The target is an ABM domain-containing protein from Lacticaseibacillus.

Target sequence: MTNRIQTVFGTQAVLRTLLHNQDQQFLLAPSNHGADYALLDLSGTGKYAMPVSYRPIILTGQVALNEYIHFMHFGLTSDDVAVFEANMAKLIDQRDQYPGVGMMCLMREEGPEVNYMLMTSWLRGSNYFALKTTPAFKPLQAFTNRAASANGYFETGYKVVDPATLN

Starting nanobody, numbered sequentially along the chain: QVQLVESGGGLVQPGGSLRLSCAASGFTIRSNDMYWVRQAPGKGPEWLSHMRRYSGDTKYTDSVKGRFTISRDNAKNTLYLQMNSLKPDDTAVYYCVALLVKPFKRFYWGQGTQVTVSS

Modelled complex:
């Protein structure tokens, strides 16, 4: 299991030049037309100038091409950590009960700030929205409405690009 | 939407000079750390220079110190890299990169501009 996950953002054209391992690098097309693309690297060995790096805390399942990915960014205080991680563990422990689920990965941003990202993948984009209505997600709703420092809550959606289909 | 567009690259002889521009939109360059990065064929990306948000303090990697100068024009929302005494080893695609912190922390890469130094 990797000890580091890395992300880089930009245009499709630029991020394609950084792809060199299709098994562990994923090009993510944004749900909004014309918005930022993301490169997701699960290898822990990517050599990027200035990536955002994360330490995975819980990782289950797998990402597949043509699936949908959602990033949920949480900016928290140190007082929130124990409750937040406990509730995330409960959510992720029930992974196999969520229709269409692929990967669920809770990760902590490297650096001094208390920033988390929950990455989830889904067969259909609609499967993601159903997650947010589950009883297991209810305790986490407080964190989706909270500003914890300079960084509040934000989420972004993507589709995993099949490189063979790139125009 | 965020956009970074580099220009000013091209073919130049050794010892020559080029000035790269990076036009930014969707955010202000004054309020964000800005960087120049290059990637030579078959190599990983290399950080070259940094300009700190607000203060404008600059840093350079040793290989370009004294030859390259980062600057910005906040009114035009444009970052520059003046490259002097160019060498064949400077041949690369040059990227403008922004550290954006809202709504979440990310490094955003521009489209890149090719610089080729050769006789």

Every structure and every effect on binding here is a computational prediction, not a measurement.

## Variant 1: positions 106 and 107

The binder is modified through arginine 106 to tyrosine and phenylalanine 107 to leucine, and its predicted affinity falls sharply. In the starting CDR3, Arg106 lies against target Phe9 and forms a salt bridge with Asp36, which tyrosine cannot do. Phe107 pairs its backbone with target Phe9 and covers Met50, Pro51 and Val52. The variant cannot be placed reliably, and either edit could be responsible.

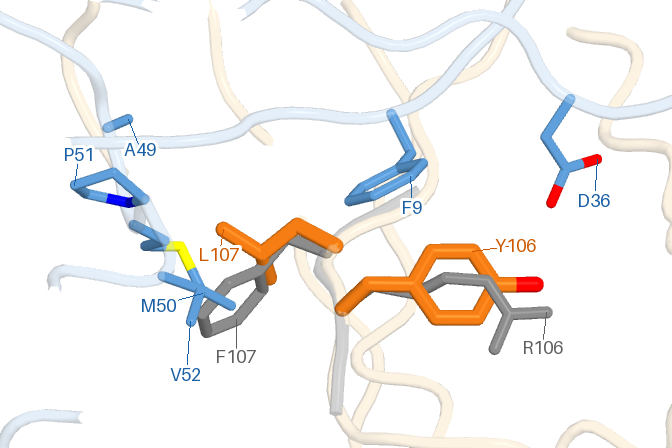
Leu107 and Tyr106 laid onto the earlier pose near target Phe9, Asp36 and Met50, with old side chains gray, new ones orange and target residues blue. Throughout, dashed lines are the polar contacts of just the one model drawn; only those that persist from model to model count as bonds in the text.

## Variant 2: positions 30, 35 and 55

Arginine 30 to serine, tyrosine 35 to valine and serine 55 to glycine are together expected to strengthen binding. Only position 35, in CDR1, touches the target, and the smaller valine just grazes Met50 where tyrosine rested on it.

The binder shifts. Framework Gln39 and Pro45 reach target Val14, and Gln39 hydrogen-bonds to Thr17. Binder Pro103 leaves target Phe154, Phe104 leaves Phe9, and Lys105 loses its salt bridge with Glu109. The new framework contacts may outweigh those losses. This becomes the working design.

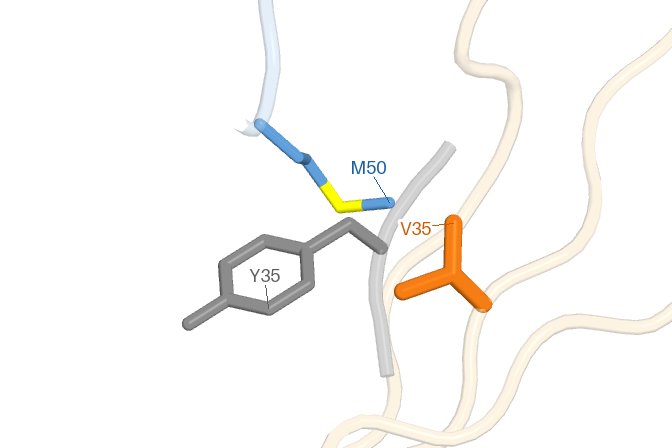
Tyrosine 35 to valine beside target Met50.

## Variant 3: positions 106 and 107

Per the model, binding after arginine 106 to asparagine and phenylalanine 107 to tryptophan moves steeply downward. Both original residues lean on target Phe9, and Phe107 also meets Met50 and Val52. No dependable pose emerges; asparagine may be too short, or tryptophan too bulky.

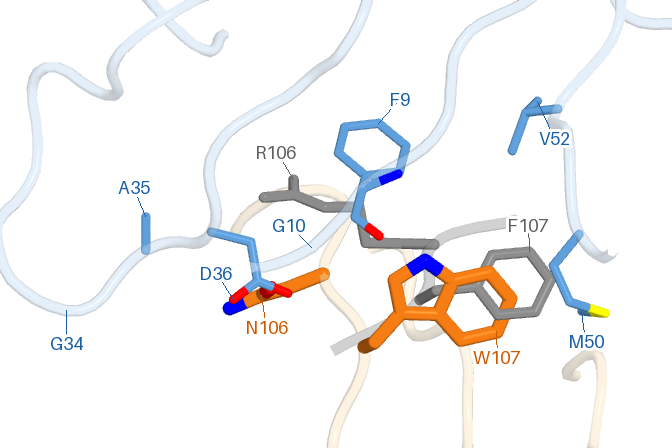
Trp107 and Asn106 with target Phe9, Asp36, Met50 and Val52.

## Variant 4: positions 106, 107 and 108

For predicted binding, arginine 106 to aspartate, phenylalanine 107 to tyrosine and tyrosine 108 to phenylalanine are strongly detrimental. Binder Tyr108 only brushes target Asp36, so I suspect the other edits. Aspartate brings negative charge near that same Asp36, and tyrosine adds a hydroxyl at a greasy patch. Without a trustworthy pose, this remains inference.

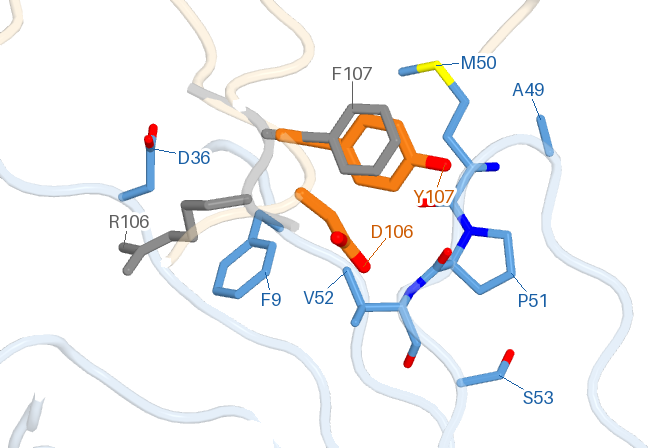
Tyr107 and Asp106 laid onto the earlier pose near target Phe9, Asp36 and Met50.

## Variant 5: positions 103, 106 and 108

Here's my read on proline 103 to isoleucine, arginine 106 to serine and tyrosine 108 to arginine: a large predicted loss in affinity. The backbone of binder Pro103 hydrogen-bonds to target Asn115, and its ring may hold CDR3 in shape. Serine lacks arginine's reach to target Phe9, while position 108 had little contact to lose. The variant finds no settled placement.

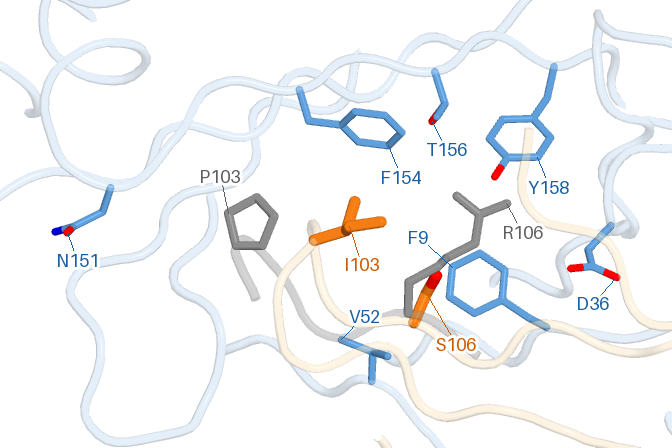
Ile103 and Ser106 laid onto the earlier pose near target Phe9, Asp36 and Phe154.

## Variant 6: positions 97 and 105

In modelled binding, the variant with valine 97 to phenylalanine and lysine 105 to serine badly underperforms the working design. Lys105 stretches along target Val52 and Glu109 and hydrogen-bonds to the Glu110 backbone, a span serine is unlikely to cover. Val97 only skims target Met50, but a ring there might crowd the base of CDR3. The pose is too uncertain to tell.

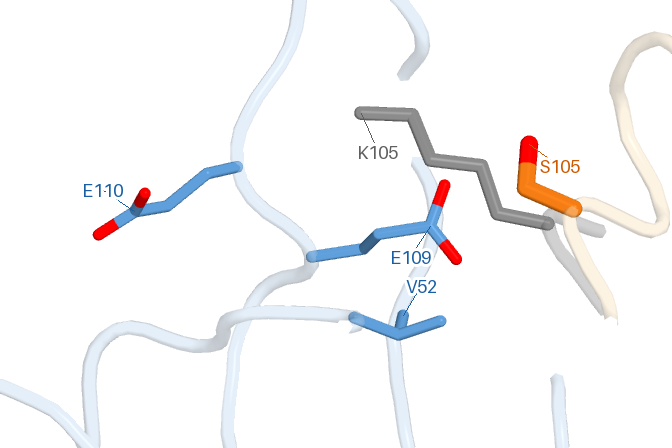
Ser105 laid onto the earlier pose near target Val52, Glu109 and Glu110.

## Variant 7: positions 97, 104 and 105

With valine 97 to methionine, phenylalanine 104 to tyrosine and lysine 105 to arginine, predicted affinity drops steeply. Binder Phe104 nestles among target His73, Phe74, Gly75, Asn115, Gly152, Tyr153 and Phe154, where even a hydroxyl may not fit. Arginine keeps lysine's charge but has a broader tip, and methionine lengthens a marginal contact. No credible complex remains to separate these effects.

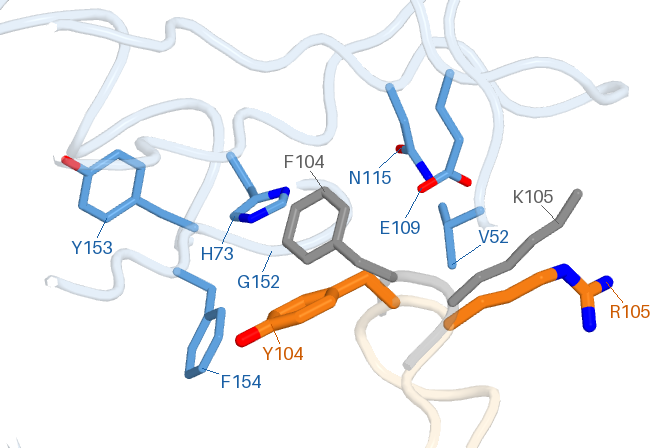
Tyr104 and Arg105 laid onto the earlier pose near target His73, Glu109 and Phe154.

## Variant 8: positions 103, 105 and 108

Proline 103 to tyrosine, lysine 105 to methionine and tyrosine 108 to isoleucine are expected to weaken binding greatly. Methionine approximates lysine's length but lacks the amine to bond with the target's Glu110 backbone. Losing proline may also loosen the loop near target Asn115. The binder's position is unresolved.

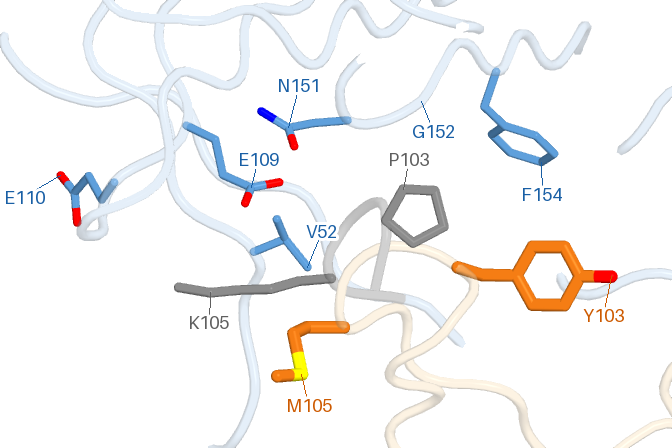
Met105 and Tyr103 laid onto the earlier pose near target Val52, Glu110 and Phe154.

## Variant 9: positions 104, 105 and 106

After phenylalanine 104 to leucine, lysine 105 to alanine and arginine 106 to tyrosine, computed binding moves far downward. Leucine would fill less of the site by target His73 and Phe154, alanine gives up lysine's reach, and tyrosine alters the contact with target Phe9. With adjacent contacts all changed and no firm pose, blame cannot be assigned.

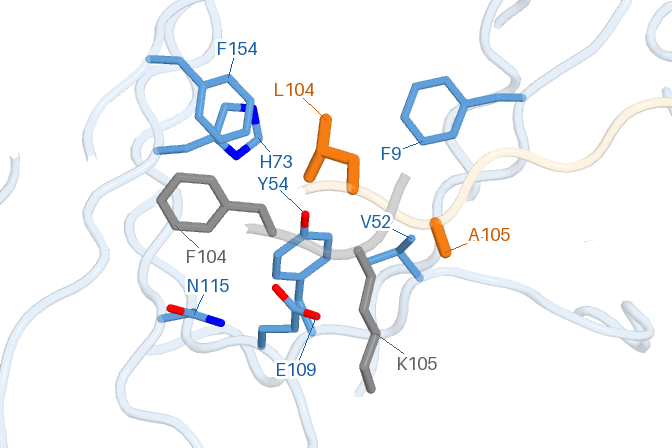
Leu104 and Ala105 with target Val52, His73, Glu109 and Phe154.

## Variant 10: positions 104, 105 and 107

Phenylalanine 104 to leucine, lysine 105 to isoleucine and phenylalanine 107 to tryptophan are very detrimental to predicted binding. Arg106 stays, yet the binder has no reliable placement. All the replacements are hydrophobic, so greasiness alone seems insufficient on the target surface from Phe9 and Val52 to Phe154.

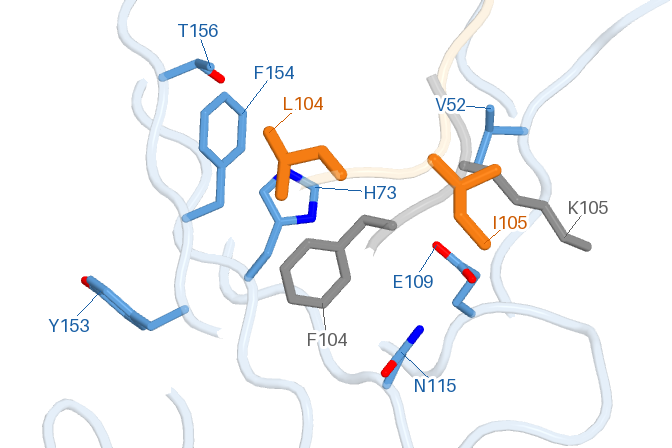
Leu104 and Ile105 laid onto the earlier pose near target Val52, His73 and Phe154.

## Variant 11: positions 31 and 35

My read on serine 31 to aspartate and valine 35 to tyrosine is a predicted gain in affinity. Position 31 stays clear of the target, while the restored Tyr35 again rests on target Met50.

The pose shifts: binder Pro103 regains target Phe154, Phe104 regains Phe9, and Pro45 trades Val14 for Tyr48. Binder Gln39 lets go of target Val14 and Thr17. Since both directions at position 35 accompany gains, valine itself may not have been what helped earlier. Both edits join the working design.

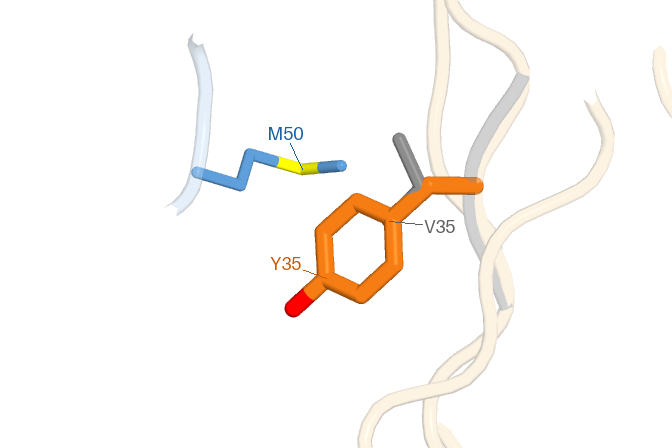
Valine 35 to tyrosine beside target Met50, with the old binder laid onto the new pose.

## Variant 12: positions 101 and 107

The variant with valine 101 to lysine and phenylalanine 107 to isoleucine outperforms the working design in modelled binding. Position 101 makes no lasting contact either way. Ile107 touches target Phe9 and Met50 but gives up Pro51, Val52 and the backbone pairing with Phe9.

The binder moves back, with Gln39 and Pro45 on target Val14 and Gln39 bonded to Thr17, shedding the Tyr48, Phe154 and Phe9 contacts it had just gained. A compact side chain at 107 may suit this pose. Both edits carry forward.

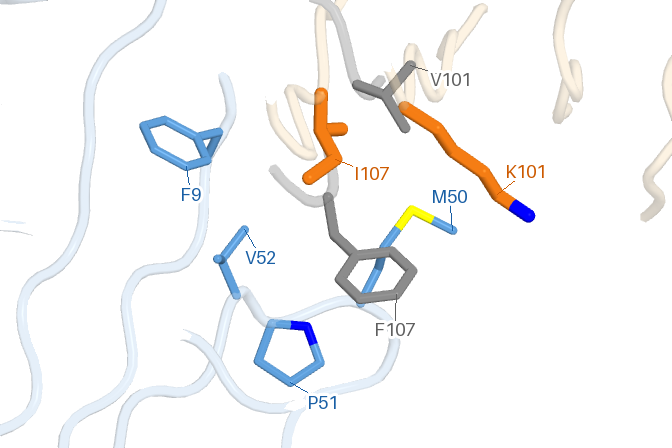
Ile107 and Lys101 with target Phe9, Met50, Pro51 and Val52.

## Variant 13: positions 52, 100 and 107

Through arginine 52 to glutamate, leucine 100 to phenylalanine and isoleucine 107 to leucine, predicted affinity rises. Binder positions 52 and 100 have no persistent target contact. Leu107 keeps target Phe9 and Met50, and neighboring Arg106 now settles against Phe9, which may explain the gain. Leucine is evidently acceptable here, casting suspicion on Tyr106 in the first variant. This becomes the working design.

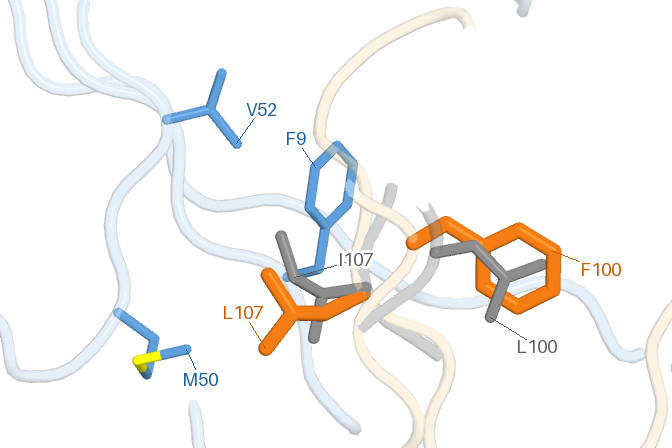
Leu107 and Phe100 with target Phe9, Met50 and Val52.

## Variant 14: positions 103 and 104

I expect, from the modelling, that proline 103 to histidine and phenylalanine 104 to asparagine weaken binding severely. They replace the rigid residue bonded to target Asn115 and swap the ring between target His73 and Phe154 for a small polar group. No convincing pose survives, consistent with this pair anchoring the loop.

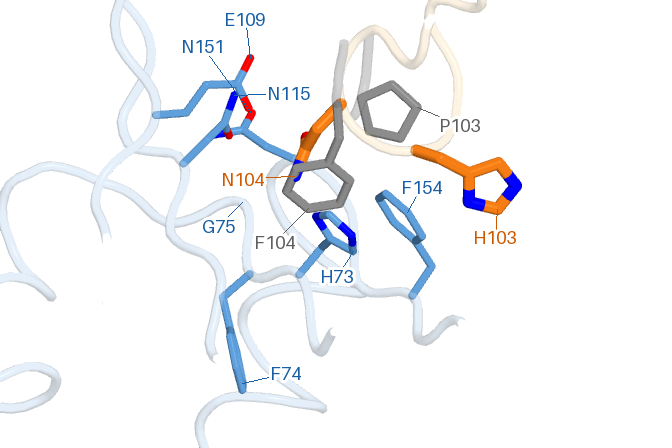
Asn104 and His103 with target His73, Asn115 and Phe154.

## Variant 15: positions 54, 55 and 101

Per the model, tyrosine 54 to glycine, glycine 55 to serine and lysine 101 to threonine move binding neither up nor down. These CDR2 and CDR3 positions make no sustained target contact before or after, which presumably explains their tolerance. The working design stands.

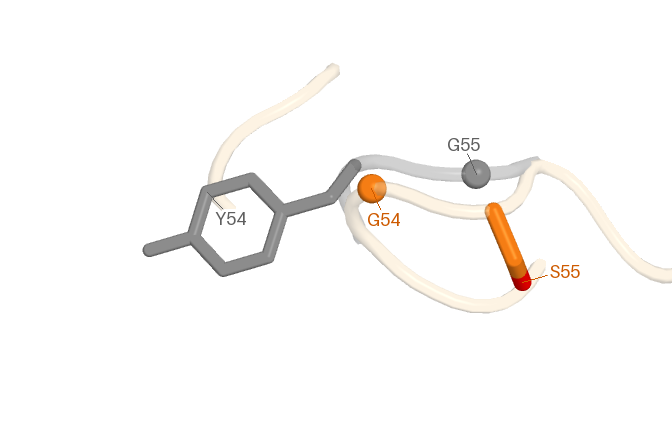
Gly54 and Ser55, with no target residue near enough to draw.

## Variant 16: positions 35, 104 and 107

For predicted binding, tyrosine 35 to phenylalanine, phenylalanine 104 to tyrosine and leucine 107 to tryptophan are heavily detrimental. Phe35 keeps a ring to offer target Met50, so I suspect the added hydroxyl near target His73 or the bulk against Phe9 and Met50. Both appeared in earlier losses, and again the pose is undetermined.

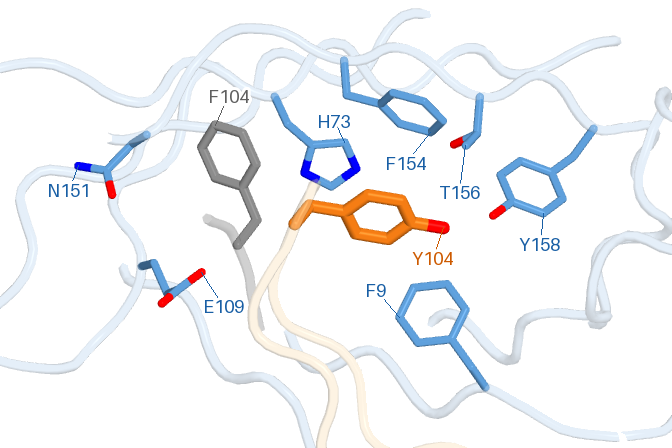
Phenylalanine 104 to tyrosine with target Phe9, His73 and Phe154.

## What the target wants

The best design is variant 13, with a confidently modelled interface and far better predicted binding than the start: QVQLVESGGGLVQPGGSLRLSCAASGFTISDNDMYWVRQAPGKGPEWLSHMERYGGDTKYTDSVKGRFTISRDNAKNTLYLQMNSLKPDDTAVYYCVALFKKPFKRLYWGQGTQVTVSS

It carries Ser30, Asp31, Glu52, Gly55, Phe100, Lys101 and Leu107, with Tyr35 restored.

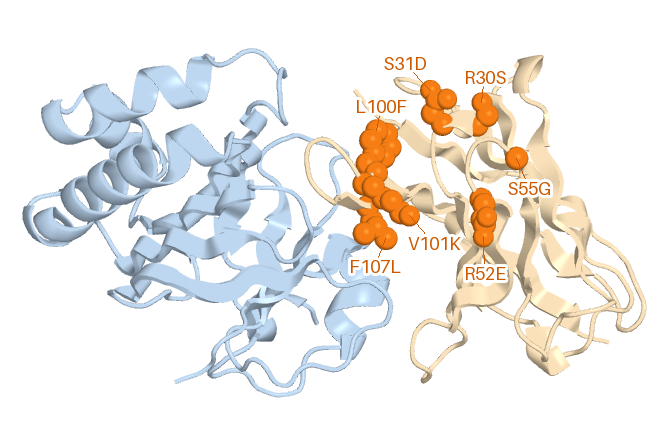
The final complex, target pale blue and binder pale orange, with side chains that differ from the start as orange spheres.

The predictions favor an intact CDR3 core. That means rigid Pro103 by target Asn115, an unsubstituted Phe104 ring between His73 and Phe154, long, charged Lys105 reaching Val52 and the Pro51 backbone, and Arg106 against Phe9. Binder Lys102 adds a salt bridge to target Glu113. Position 107 suits a medium-sized hydrophobic residue, such as leucine, against target Phe9 and Met50.

Around that core, binder Tyr35, Trp47 and Leu99 supply nonpolar cover for target Met50. Framework Gln39, Pro45, Tyr95 and Trp109 gather around target Val14, with Gln39 hydrogen-bonding to Thr17 and Trp109 to the Phe9 backbone.

The predictions argue against replacing binder residues 103 to 106, or putting tyrosine or tryptophan at 107. Every such variant fares far worse, though always with other edits present, so no single substitution is isolated. Noncontacting positions such as 54, 55 and 101 look safer to vary.